Interviewer: The target is a bacterial YprB ribonuclease H-like domain-containing protein: MKLISFDLEISKILPEFSGNLFEHAPLGISCAAVAHDEVEFWQGVPQLSKEDSQILVKELMAFASDGYTFVTWNGCGFDFRVLAQESGMFEECGDLALNHIDLMLLVTFTKGWFLGLDKALQGANISGKVHEVTLANGEILANMDGGMAPNLWAKEEYDAVLTYLRGDVEQTLALARLVQESKSIRWTSGRGKPQSASVPRLMTVKECFDIPEPDTSWMSNPPQRKNFVSWIPDWEEKI

The starting minibinder is: MLTREERDEIVDRIMDIFDSDPDALEAFLKTDSPDNYSGFAVDGNDLIFSMPDGIEMTFNLDQLGMTKDEFIKYLR

Structure prediction before any mutation:
Amino acid sequence: MKLISFDLEISKILPEFSGNLFEHAPLGISCAAVAHDEVEFWQGVPQLSKEDSQILVKELMAFASDGYTFVTWNGCGFDFRVLAQESGMFEECGDLALNHIDLMLLVTFTKGWFLGLDKALQGANISGKVHEVTLANGEILANMDGGMAPNLWAKEEYDAVLTYLRGDVEQTLALARLVQESKSIRWTSGRGKPQSASVPRLMTVKECFDIPEPDTSWMSNPPQRKNFVSWIPDWEEKI
Amino acid sequence: MLTREERDEIVDRIMDIFDSDPDALEAFLKTDSPDNYSGFAVDGNDLIFSMPDGIEMTFNLDQLGMTKDEFIKYLR
């Protein structure tokens, strides 16, 4: 399987108490990246235009036509949806999303809850997400996370954000390749116990809907599978 | 009624979410900390976790047979 990872950073600076980011749409895209044998970037200042976002969609479609399968962590409910809104190409982004591998959904549809990427990276013995970046003045910003990207981009700290984004796409790709070989996503639980989700093969988002529903009677409000794809036109007919 | 083993297993799963989001853990431990991108909220005994896309899951401490203080004992 020819794997290519994808990730983006939004440009909109959001209120500190934001739950559902899409209530604040349009979110804007400051930059996006893919990783395969190399890393490729798209960027805009202050963000990609609609036309730039449409070019990005078409370039992702070209990778898919060349036999690549996209891989993300939570890209189905987030990154492809942001791209759909910014480009207006909902059908194309929906098709990309349904036919890609969302590693987070392999865990969520098997186990019934959300696992964080950094926890999966640590369980795989891959260096954790990029947490340190160097600012233009030479200072080191420790503990960088994706939520800081819009503010840094607005402050013209483009290299710091792109360094972080490069780390994310490279590490997501490395994780996907390891999971394909080991047939599991592994992590250490909060109480220090080894945990895993069986992944006999990498499954597309569409294929994940065939995974039997886990027992979620222990939750008062479990995550609903449809909510990851309901933004996609005619999604019920497509899954 | 959950057995002790079933409850401990569920707490372990909740801890995996907190370990994935240190800001959510810090907010839970502090009574006056605001929510942030972590997508975490406390509503009475409900622990509400949400994705940036607004997909939520909720754990109820009463349904688990726990107080907040009892749950904190499972924190490292």

Designer: All structures and binding changes here are computed predictions, not laboratory measurements.

Interviewer: Does R13A impair this binder's hold on the target?

Designer: No, predicted binding is left intact. In the binder's first helix, R13 lies against target W113 and W218. Alanine reaches only W113, so the long side chain seems dispensable. The starting design remains our template.

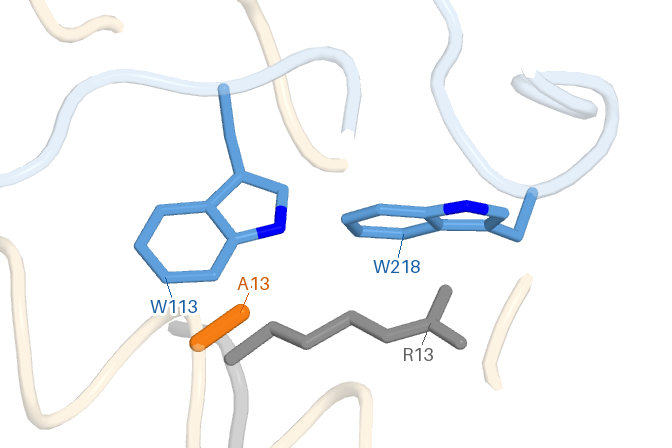
R13A is shown with the old side chain gray, the new one orange, and target W113 and W218 blue. Here and below, any dashes link polar atoms that lie close in one sampled model; only those that persist from model to model count as bonds in the text.

Interviewer: Is M51Y with P52V harmful or helpful to the complex?

Designer: Neither; the prediction is roughly neutral, so the template stays. Tyrosine in the second strand meets target N74, M104 and F114, as methionine does. Valine keeps proline's backbone hydrogen bond with target L21, though it loses F78.

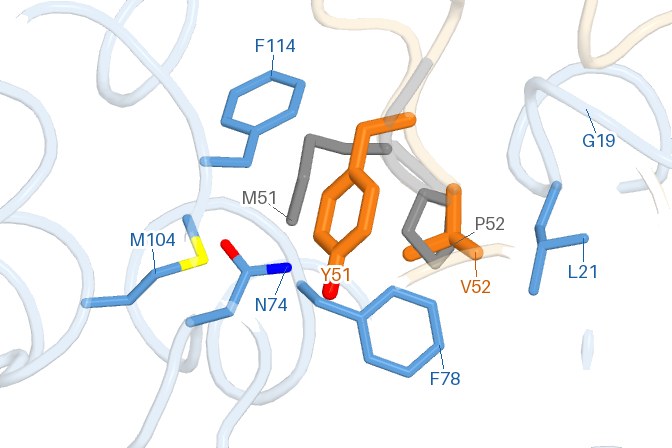
M51Y and P52V are shown with target L21, N74, F78, M104 and F114.

Interviewer: Might A27E with D53N make this a weaker binder?

Designer: Not weaker; it is predicted to be stronger. Binder position 27 has no stable target contact either way. In a binder loop, N53 keeps aspartate's contacts with target F22 and G77 and adds a hydrogen bond to the G77 backbone. An amide can donate that bond where a carboxylate cannot, which may explain the gain, though neither substitution is tested alone. Both enter the template.

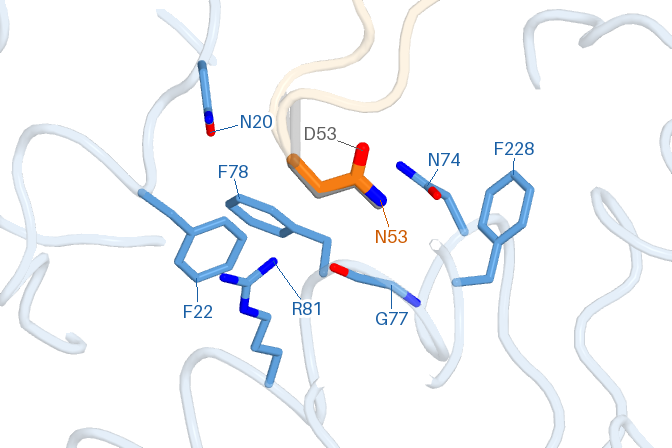
D53N is shown with target F22, G77 and neighbouring residues.

Interviewer: Does Y37V with I55L impair binding?

Designer: Yes, modelled binding is impaired, and both are dropped. Valine in the loop still touches target F17. Leucine in the third strand keeps isoleucine's contacts with target N227 and F228 and adds P223. These contacts don't explain the decline.

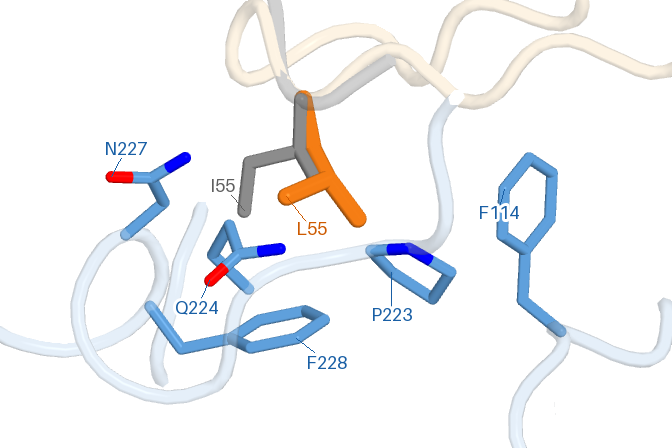
I55L is shown with target F114, P223, N227 and F228.

Interviewer: Is M15H with N53D harmful or helpful?

Designer: Harmful, by prediction, so the template stands. Histidine in the first helix touches target G190 as methionine does, while aspartate gives up the hydrogen bond to target G77. That fits a preference for asparagine at 53, although histidine may share the blame.

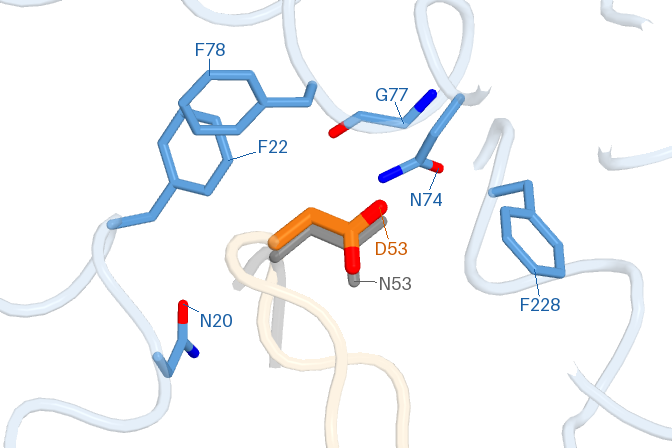
N53D is shown with target F22, G77 and F78.

Interviewer: Could you tell me whether D12E with F59L weakens binding?

Designer: It is expected to strengthen it, and both join the template. In the first helix, D12 forms a salt bridge with target R191. The longer glutamate pairs with target K193 instead and hydrogen-bonds to S189. In the third strand, leucine rests against target W218, where phenylalanine meets M219. Binder F18 also gains backbone hydrogen bonds with target F114 and G116. Either substitution could be responsible.

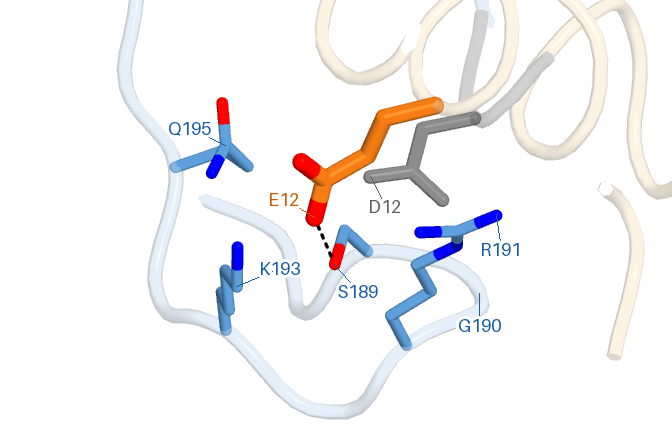
D12E is shown with target S189, R191 and K193.

Interviewer: Does T58S with L59F impair binding?

Designer: Yes, predicted binding suffers, so neither is kept. Serine preserves the strand's backbone bonds with target S220 and N221 but, lacking threonine's methyl group, no longer nestles against N221. Phenylalanine touches target M219 as well as W218. Elsewhere, binder E12 swaps target K193 for R191, and binder F18 loses its backbone bond with target F114, so the cost may lie partly away from the substitutions.

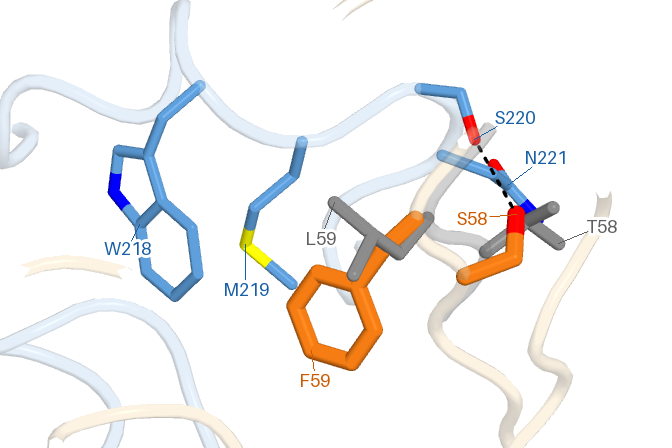
T58S and L59F are shown with target W218, M219, S220 and N221.

Interviewer: Is D19E with L59F harmful or helpful?

Designer: Harmful in the model, leaving the template unchanged. The binder's loop residue D19 hydrogen-bonds to the backbone of target D118 and K119, despite D118's like charge. Glutamate loses those bonds, perhaps because it is too long, and binder D16 loses its salt bridge with K119. Phenylalanine again adds target M219. Both variants restoring it fare worse, which suggests leucine suits position 59, without isolating it.

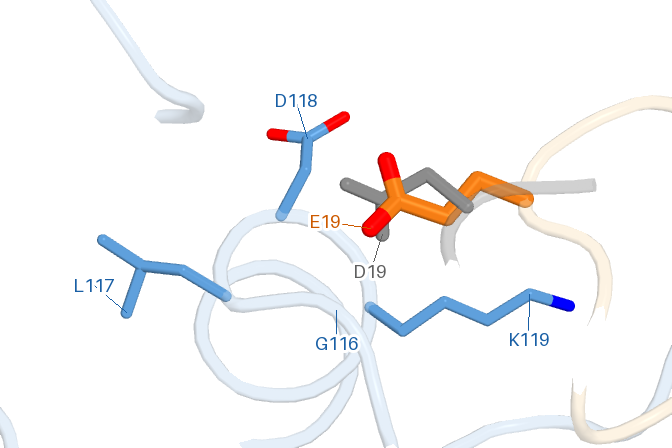
D19E is shown with target G116, D118 and K119.

Interviewer: I wonder whether M57Q makes this a weaker binder.

Designer: Yes, a far weaker one is predicted, so methionine stays. From the third strand, M57 sits among target W113, F114, W218, M219 and P223. Glutamine loses W218 and M219. It is similar in length, but its polar amide is probably a poor match for these aromatic and nonpolar neighbours.

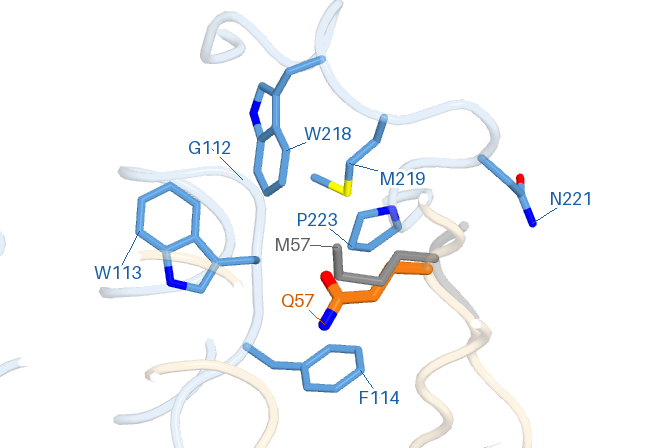
M57Q is shown with target W113, F114, W218, M219 and P223.

Interviewer: Does N53K with G54K impair binding?

Designer: Yes, severely in the prediction, and both are discarded. In the template, N53 bonds to target G77, and binder G54 only grazes target N20. With the lysines, the binder cannot be placed reliably, so there are no new contacts to interpret. Added bulk, positive charge or the loss of glycine's backbone freedom could each matter.

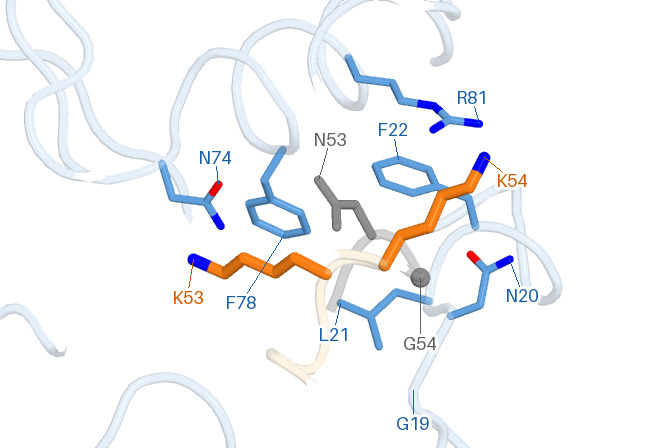
N53K and G54K are shown with target N20, F22 and R81.

Interviewer: Is F18M with M51S harmful or helpful?

Designer: Very harmful to computed binding, so the template stays. Binder F18, in a loop, lies against target F114 and makes backbone bonds with F114 and G116; methionine there holds no lasting contact. Serine at 51 keeps F114 but loses target N74 and M104. Since the tyrosine variant is tolerated, position 51 may need bulk more than methionine itself, though the two losses cannot be separated.

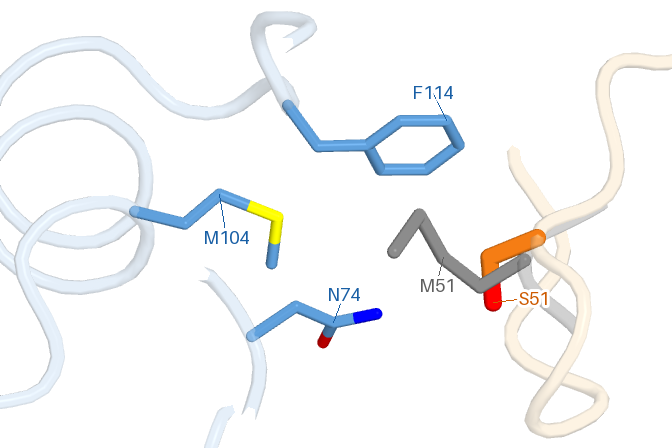
M51S is shown with target N74, M104 and F114.

Interviewer: Would M15E with Q63W make this a weaker binder?

Designer: Yes, much weaker by prediction, and neither carries forward. Glutamate gains a salt bridge with target R191 but loses methionine's contact with G190. Tryptophan in the loop keeps a hydrogen bond to the target S217 backbone and adds contact with W218. Meanwhile, binder D16 loses packing against target W187, and binder F18 loses its packing and backbone bond with target F114. Those losses may outweigh the additions.

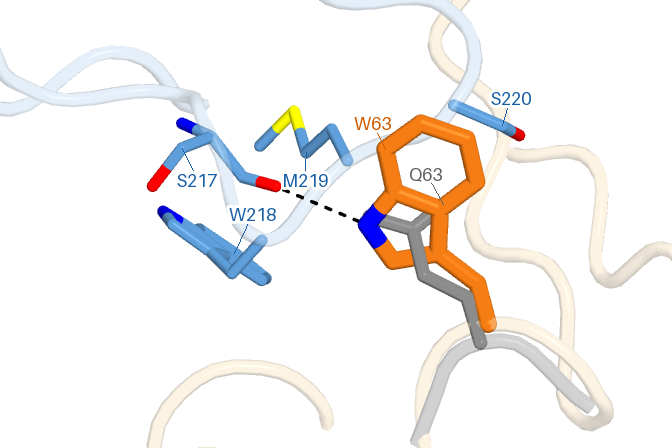
Q63W is shown with target S217, W218, M219 and S220.

Interviewer: Does Y74L impair binding?

Designer: No, it improves predicted binding and enters the template. This third-helix position hydrogen-bonds to target R191 through its backbone with either side chain, so its own contact doesn't explain the gain. Elsewhere, binder D8 gains a backbone bond to target R191, binder I17 meets target F114, and binder D35 meets target F17. Leucine may act indirectly, by changing how the binder settles.

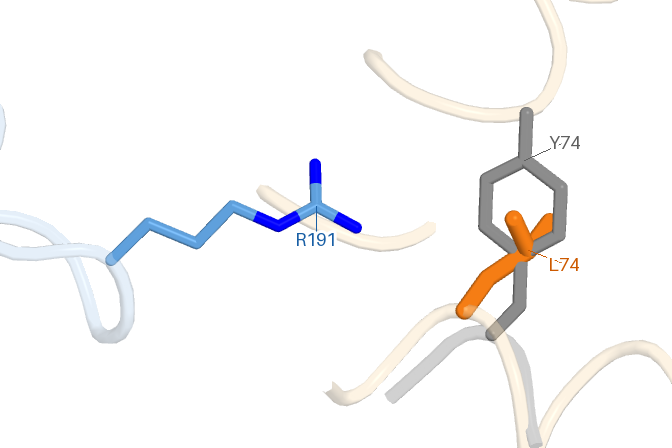
Y74L is shown with target R191.

Interviewer: Is D8E with I55T harmful or helpful?

Designer: Harmful, as modelled, so neither is adopted. Glutamate in the first helix keeps the salt bridge with target R191 but loses the backbone bond to it. Threonine retains target F114, N227 and F228 and adds P223, yet brings a hydroxyl into largely nonpolar surroundings. Binder F18 also loses its backbone bonds with target F114 and G116. As the leucine variant declines too, isoleucine's shape may matter, though neither replacement comes alone.

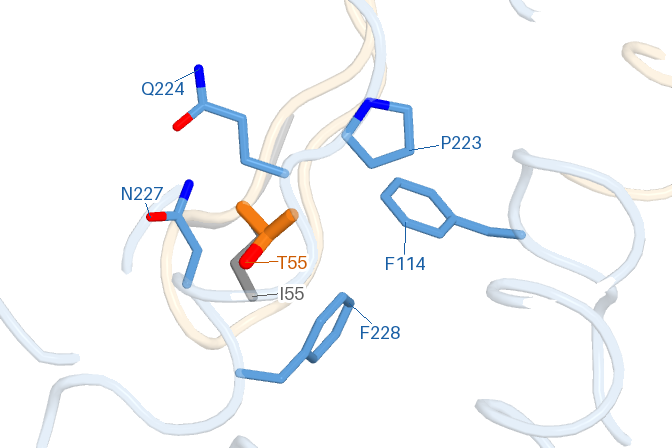
I55T is shown with target F114, P223, N227 and F228.

Interviewer: Could you tell me whether M57Q weakens the template now that it carries L74?

Designer: Yes, predicted binding is again far weaker, and methionine stays. Glutamine now hydrogen-bonds to the backbone of target F114 but still loses W218 and M219. As with the earlier M57Q, binder F18 loses its backbone bond with F114. The new polar bond apparently cannot replace methionine's packing.

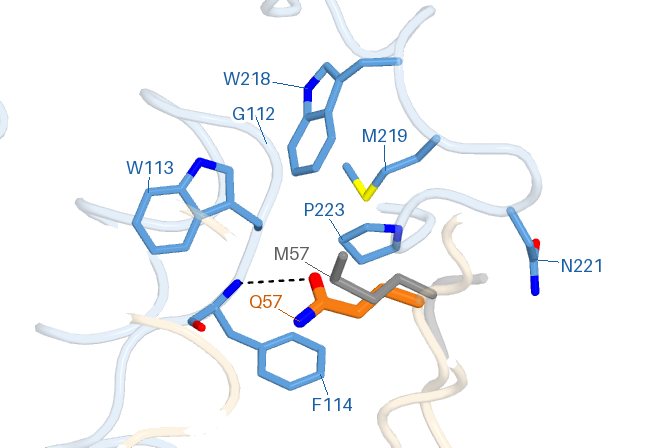
M57Q is shown among target W113, F114, W218, M219 and P223.

Interviewer: Which design is best overall?

Designer: The one carrying D12E, A27E, D53N, F59L and Y74L. Its modelled interface is confident, and it is predicted to bind far better than the start. Its sequence is: MLTREERDEIVERIMDIFDSDPDALEEFLKTDSPDNYSGFAVDGNDLIFSMPNGIEMTLNLDQLGMTKDEFIKLLR

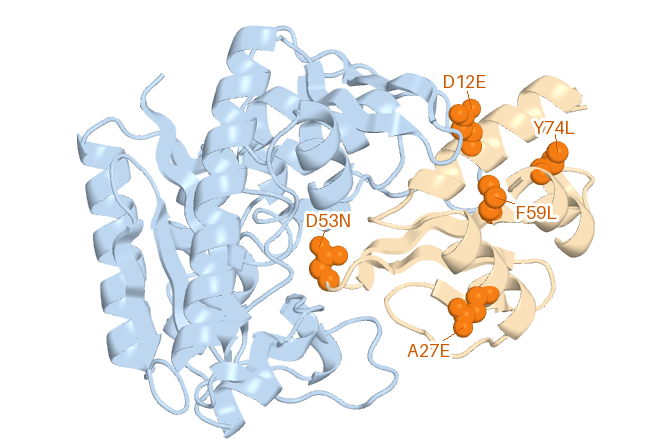
The final complex is shown with the target pale blue, the binder pale orange, and side chains that differ from the start as orange spheres.

Interviewer: What does this target want from a binder?

Designer: The predictions favor nonpolar packing around target W113, F114 and W218, most clearly from methionine at binder position 57. Leucine at binder position 74 also helps, probably indirectly. Paired substitutions suggest, less firmly, that the binder needs isoleucine at 55, leucine at 59, a large side chain at 51 and phenylalanine at 18, with threonine at 58 lying along target S220 and N221.

Around that patch, they favor polar side chains of suitable reach: binder E12 toward target S189 and K193, binder D16 and D19 near target K119, and binder N53 donating a hydrogen bond to target G77. They disfavor glutamine at 57, lysines together at 53 and 54, and changes that loosen binder F18's backbone pairing with target F114, even when the new side chain adds contacts of its own.